The target is a GTPase from Oxalobacteraceae, possibly just one domain of it.

Target sequence: MTTATLVTGGTAASREAAIHSLLDSSATAVILEGLPDGHPLLDTSAFPSLQLSRIAPGCLCCTGNLVMRVTLNRLLRTRPERLYIGVASDEHLPALRTFLQSAPYDRLLTLTDDVELT

Starting nanobody, numbered sequentially along the chain: EVQLVESGGGLVQPGGSLTLSCAASGFTFSDSSMAWYRQAPGKKRELVAGIAPNGYPYYMDSVKGRFTISRDNAKNSVYLQMNSLRAEDTAVYYCATPQHSGSRAALVWGQGTLVTVSS

Predicted starting complex, target first:
């Protein structure tokens, strides 16, 4: 069972940095929503078990989004202990939570409290 | 029980330098990321820098090139070397580490150390 945490608010860069501060040696997957204008901060050299997927803004918004489904299914195949999702906008958070709490993901992951950035 | 104790804060002139230290206990330090956050008066607490278990550092843009984070796993300590200090760096600085208990992920904080940059 994967423990999933949504990281909201801030900027794309600050969400990535906050997720970095939450990483440990456990097997972890990360989904980052947002186009990098700069260079990425997370580096698999620092975290060899890290699976990182970057997706364009708006790709997390709803249950009909094939990019989110394909990305999530790929990352969960290895059964990571933790999943962090950096969410670019809180506009669609209720829909995203509903999606993650619905089959088949309700049996694959458990949502924690969100990490909210300023 | 997890404990983080910061030290090294003080009063410094603009352009000056300080080194902050954080002594950690109560968890497997070598497996955990460590981070420095700061909170200026009237502002929300913000990330400054972080460091992976293997020593790989990350910096927010506001401090990149001026601050250096490092760790010593043998001493269970993390450090923040602050150079070219500016008035806007004035804040209480906090050491933080993730703690994962059951289905929860949360940061544990130290007590903070005050850095004042003033002429």

All structures and changes in binding described here were computed, and none was confirmed by measurement.

## Mutant 1: Y56->P

In the nanobody's CDR2, Y56 rested against target A46. The verdict on Y56->P was weaker predicted binding, so the starting design remained the parent. The mutant could not be placed reliably on the target. Proline removes the aromatic ring and constrains the backbone, and either may have hurt.

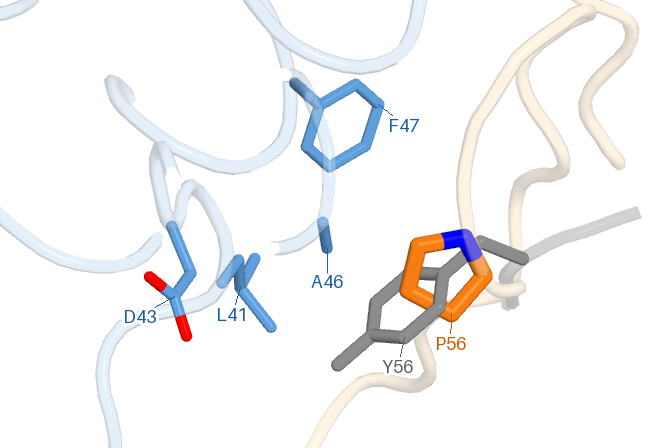
Y56->P beside target L41, A46 and F47, with the old side chain in gray, the new one in orange and target residues in blue. Dashes in these pictures mark polar contacts in a single prediction; the text follows the consensus of the predictions, so the two can differ.

## Mutant 2: Y58->H

Y58, also in CDR2, lay against target H20 and L41. Predicted affinity for Y58->H went up, and this mutant became the parent. Histidine kept both contacts and added a hydrogen bond to the L41 backbone, while framework K44 gained one to the backbone of target T118. The smaller ring probably positioned a polar group better without sacrificing packing.

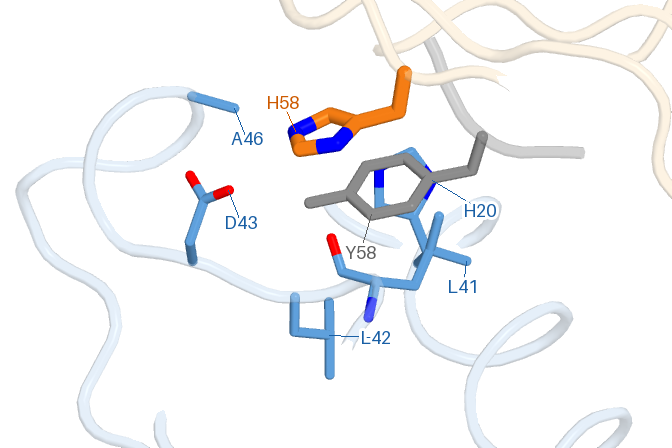
Y58->H with target H20, L41 and A46.

## Mutant 3: S33->N/H100->L/S103->H/R104->Q

S33 in CDR1 hydrogen-bonded to the backbone of target L23. In CDR3, H100 bonded to target L22, D24 and Y84 and leaned on R82, S103 paired backbones with target D113, and R104 grazed T112 and D113. Carrying these four mutations, the binder was predicted to attach far less firmly, and they were dropped. No trustworthy complex emerged. Losing the polar side chains at 33 and 100 is a plausible cause, though neither change was isolated.

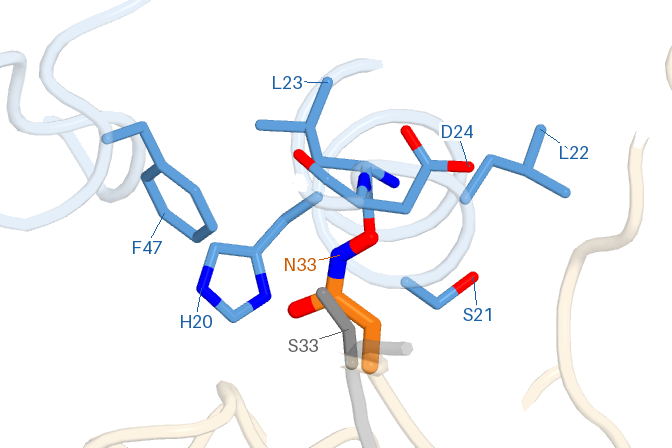
S33->N among target H20, S21, L22 and L23.

## Mutant 4: L107->H

L107 in CDR3 sat against target S21 and L22. Once L107->H was introduced, the modelled interaction strengthened greatly, giving a new parent. The nanobody shifted, with H107 lying on target L22 and V115. Binder S33 gained a hydrogen bond to the target H20 backbone and contact with S21, and binder D31 settled against target S25. Framework Y37 and K44 gave up their bonds to target S21 and T118. The benefit may have come from this reseating as much as from the histidine's own contacts.

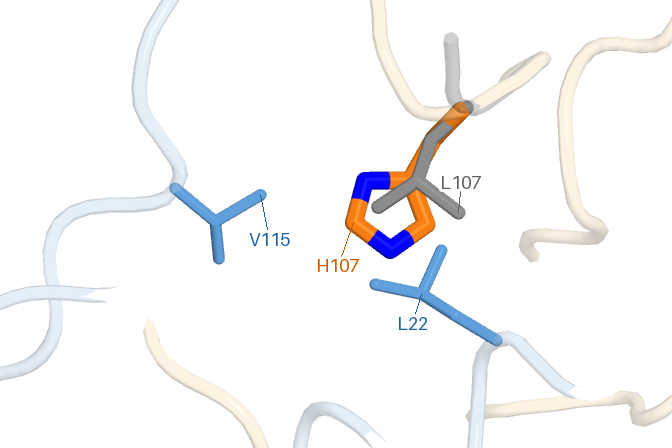
L107->H near target L22 and V115, with the old binder laid onto the new pose.

## Mutant 5: H100->D

In the shifted parent, H100 hydrogen-bonded to target R82. With H100->D, what we saw was much looser predicted binding, and the parent stayed. Aspartate might seem a natural partner for arginine, but no dependable pose was found. It may have been too short, or repelled by nearby target D24.

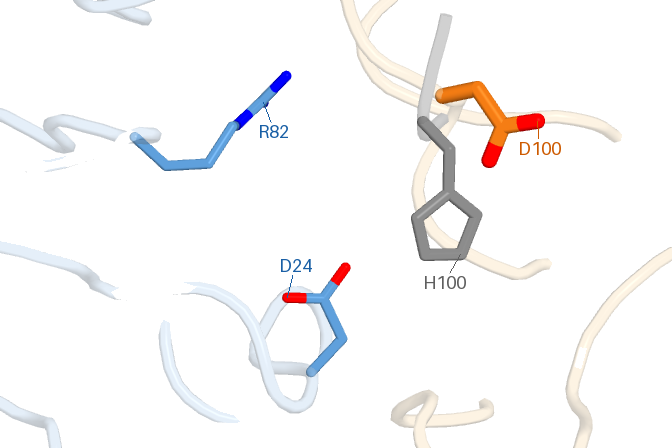
H100->D with target D24 and R82.

## Mutant 6: H58->N/Q99->R/H100->F/A106->S

Binder H58 contacted target A17 and L41, both H100 and the Q99 backbone bonded to target R82, and A106 brushed target T5, L22 and V115. This mutant came out as a far worse predicted binder and was discarded. Its placement was uncertain. Adding a positive charge near target R82 while removing a hydrogen-bond partner could have contributed.

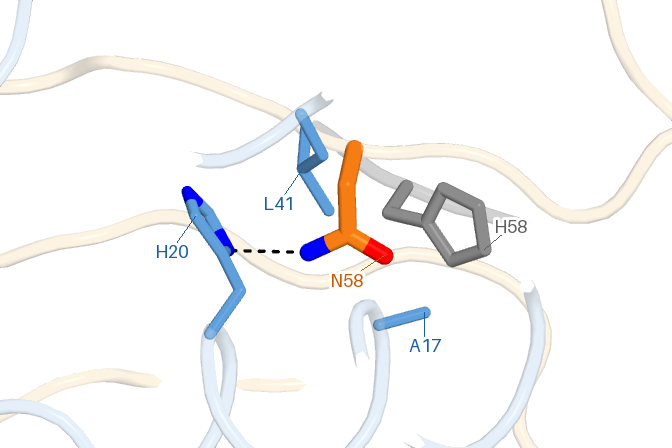
H58->N beside target A17, H20 and L41.

## Mutant 7: S33->G/Y56->H/P98->L/R104->A

S33 hydrogen-bonded to the target backbone at H20 and L23, while Y56 touched target L41 and P98 touched L22. R104 held target D113 through a salt bridge and a backbone bond. Predicted affinity fell steeply, leaving the parent in place. There was no reliable structure, and with several contacts altered together, no single mutation could be blamed.

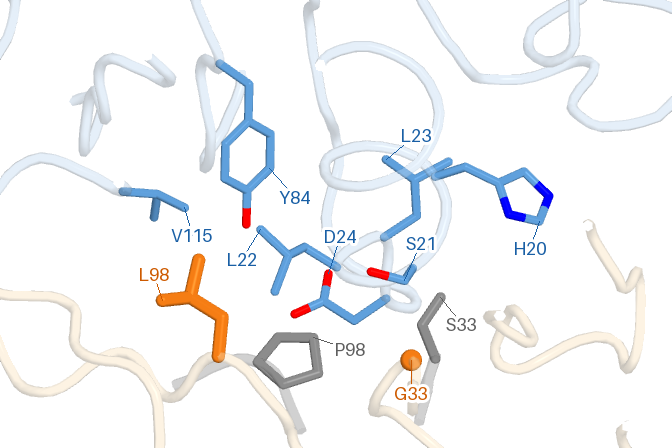
S33->G and P98->L around target H20, L22, L23 and Y84.

## Mutant 8: P53->F

P53 in CDR2 rested on target L23. Carrying P53->F, the binder was expected to hold far less firmly, so proline stayed. Phenylalanine did reach more of the target, touching L23, D24, S25 and F47, and binder D31 and N54 gained hydrogen bonds. However, binder K44, L47 and A52 lost contacts with target E116, A18 and H20, respectively. The bulky ring may have disturbed the wider fit.

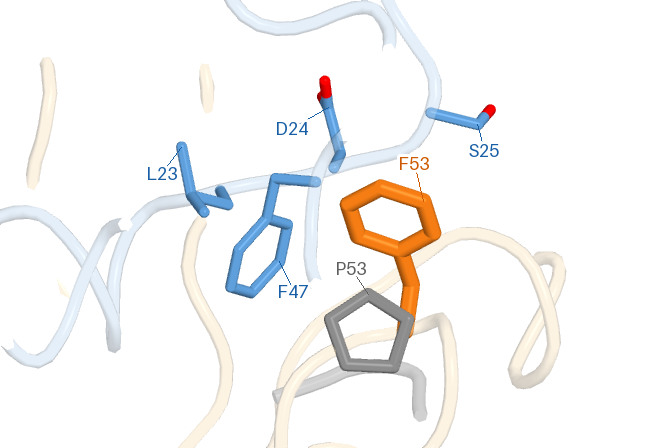
P53->F with target L23, D24, S25 and F47.

## Mutant 9: D31->S/Q99->R/S103->T/H107->L

D31 paired backbones with target S25, the Q99 backbone bonded to target R82, S103 had no steady partner, and H107 lay on target L22 and V115. Once these mutations were introduced, the computed interaction weakened sharply, and none was kept. The complex was poorly defined. Undoing the favorable histidine at 107 probably accounted for part of the loss.

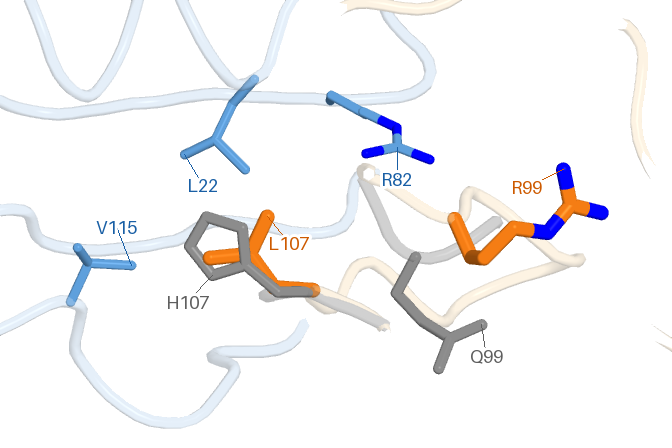
H107->L and Q99->R near target L22, R82 and V115, with the mutant laid onto the parent's pose.

## Mutant 10: P53->S/Q99->M/R104->G/A106->L

Binder P53, Q99 and R104 engaged target L23, R82 and D113, respectively, and A106 skimmed target T5, L22 and V115. With this set, we saw far looser predicted binding, and the parent stood. No convincing pose resulted. Glycine at 104 would remove the salt bridge and might loosen CDR3, but its effect could not be separated from the others.

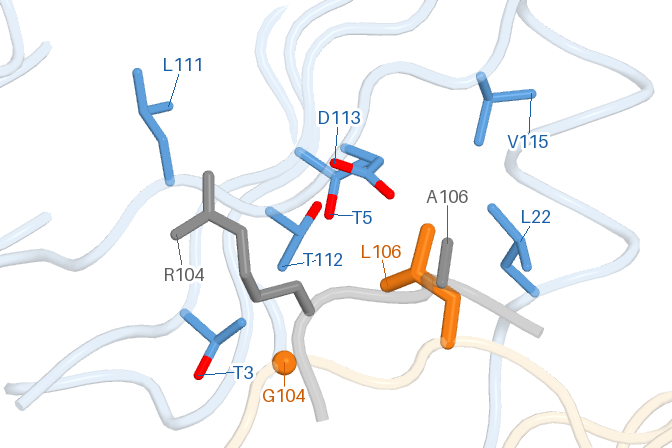
A106->L and R104->G with target T5, L22, D113 and V115.

## Mutant 11: P98->M

P98, early in CDR3, pressed against target L22. The prediction for P98->M was much worse binding, so it was set aside. The mutant had no well-defined position on the target. Methionine is also hydrophobic, which suggests that proline supplied something more, perhaps its compact shape or backbone restraint.

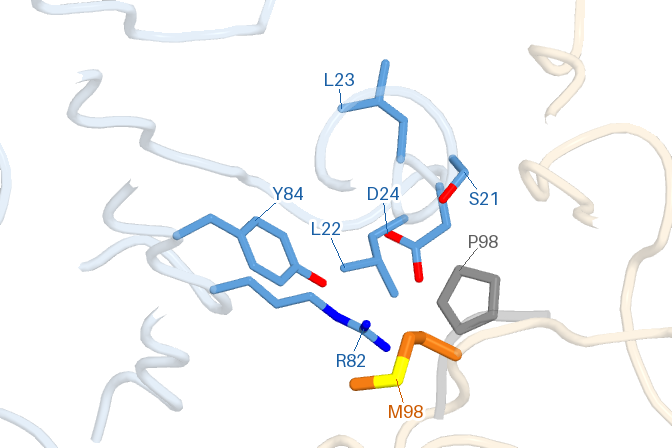
P98->M near target L22, R82 and Y84, superposed on the parent's pose.

## Mutant 12: P98->V

P98->V put a smaller, branched side chain at the same contact with target L22. Predicted affinity again dropped a long way, and proline was retained. Here too, no reliable complex formed. Since valine is close to proline in size, the ring's control of loop shape seemed the likelier explanation.

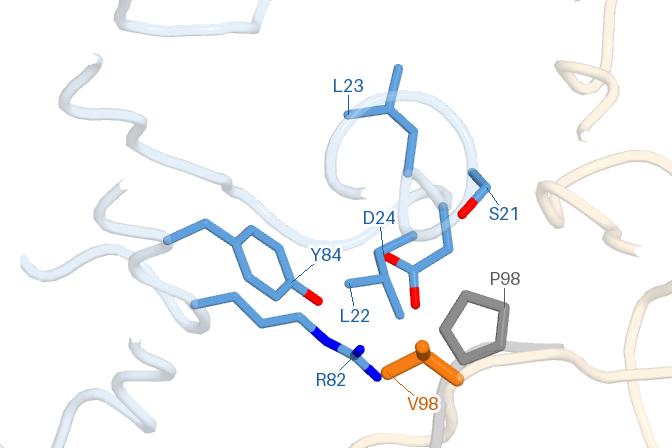
P98->V near target L22, R82 and Y84, superposed on the parent's pose.

## Mutant 13: G50->Y/P98->L/R104->Y/H107->V

G50 in CDR2 only just reached target S21. P98 lay on target L22, R104 formed its salt bridge with target D113, and H107 touched target L22 and V115. Carrying all four mutations, the binder was modelled as attaching far less firmly, and the parent was unchanged. No pose could be trusted. Given the single mutants at 98, losing proline may have been enough.

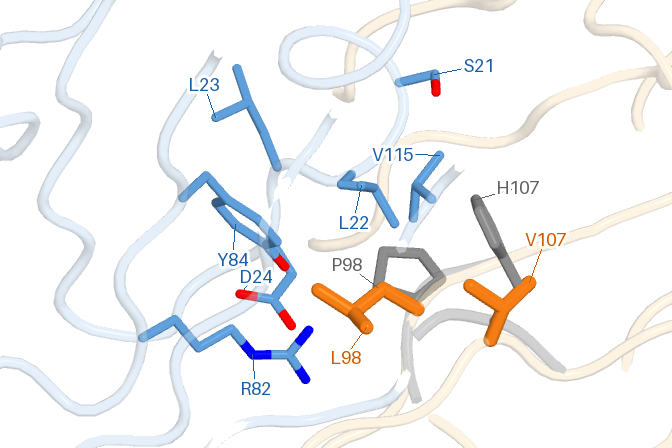
P98->L and H107->V with target S21, L22 and V115, overlaid on the parent's pose.

## Mutant 14: S32->N/S103->T/A105->V/A106->S

S32 in CDR1 lightly touched target L23 and D24, and S103 had no stable contact. A105 grazed target D113, as A106 did target T5, L22 and V115. Once these mutations were introduced, the predicted interaction strengthened, and this became the parent.

V105 nestled against target T5, L22, T112 and V115, and T103 paired backbones with target D113, while N32 and S106 stayed peripheral. Binder N54 and Y56 gained hydrogen bonds to target A46 and H20, although some contacts were lost, including binder Q99's bond to target R82. Valine filling a partly hydrophobic patch is an attractive explanation, but it was never tested alone.

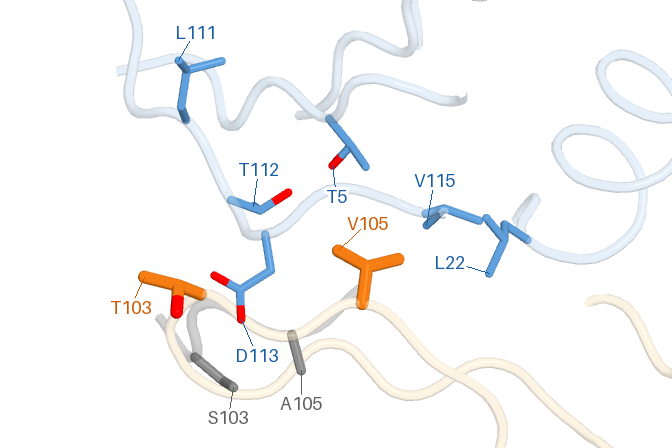
A105->V and S103->T among target T5, L22, T112, D113 and V115.

## Mutant 15: P53->F

In this parent, P53 contacted both L23 and D24 of the target. With P53->F, we saw much looser computed binding, and it was not carried forward. The ring added target S25, but binder V105 lost target T5, and H107 lost its packing with target L22 and its bond to the S21 backbone. As before, extra bulk here apparently cost contacts elsewhere.

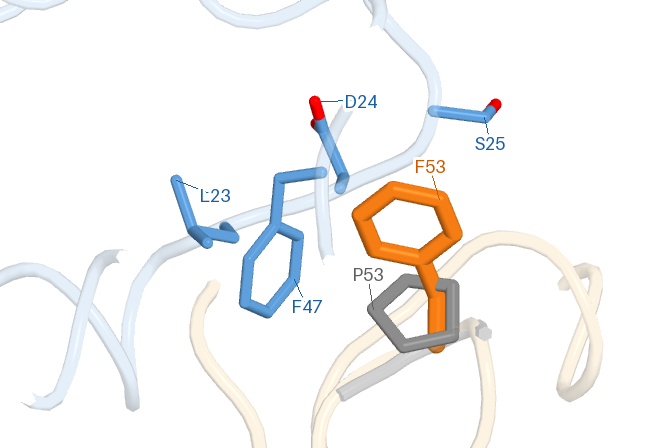
P53->F beside target L23, D24, S25 and F47.

## Mutant 16: N54->F

N54 in CDR2 hydrogen-bonded to the backbone of target A46 and lay against F47. N54->F was predicted to bind far worse and was rejected. Phenylalanine touched target P48 instead, while binder A52 and Y56 lost their packing with target H20 and L41. The asparagine's hydrogen bond probably helped seat the loop.

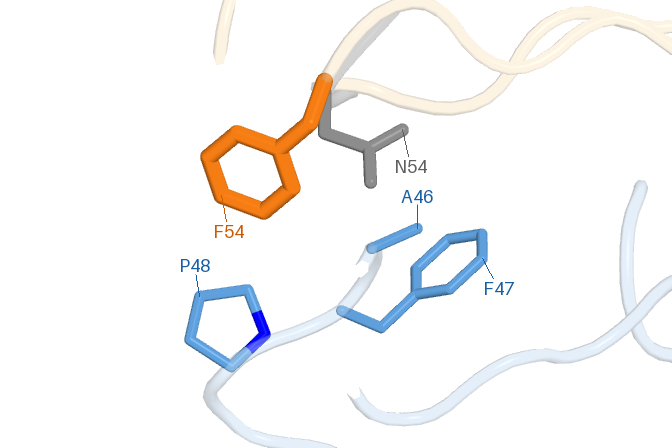
N54->F with target A46, F47 and P48.

## What the target wants

The best design was mutant 14, which carried S32->N/Y58->H/S103->T/A105->V/A106->S/L107->H and was predicted to bind far better than the start, with a confidently modelled interface.

Final sequence: EVQLVESGGGLVQPGGSLTLSCAASGFTFSDNSMAWYRQAPGKKRELVAGIAPNGYPHYMDSVKGRFTISRDNAKNSVYLQMNSLRAEDTAVYYCATPQHSGTRVSHVWGQGTLVTVSS

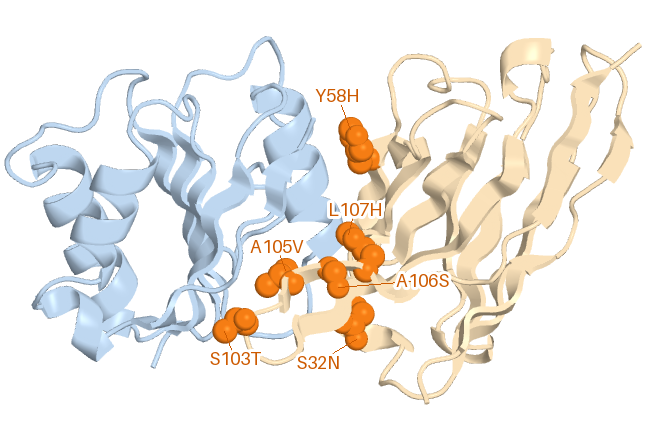
The whole final complex, with the target in pale blue, the binder in pale orange and side chains that differ from the start as orange spheres.

The predictions favor a binder that grips target H20 through S25, largely by hydrogen bonds to its backbone from binder D31, S33 and H107. Target L22 is surrounded by binder P98, V105 and H107. Single mutants support proline at 98 and histidine at 107, whereas valine at 105 and threonine at 103, which pairs with target D113, are supported only as part of a group.

In CDR2, the models favor a compact proline at 53, a hydrogen-bonding asparagine at 54, and tyrosine at 56 and histidine at 58 against target L41. In CDR3, histidine at 100 suits target R82 and Y84. The predictions argue against phenylalanine at 53 or 54, proline at 56, aspartate at 100, and exchanging P98 for another hydrophobic residue. A larger side chain that touches more of the target can still lower predicted affinity when contacts elsewhere give way.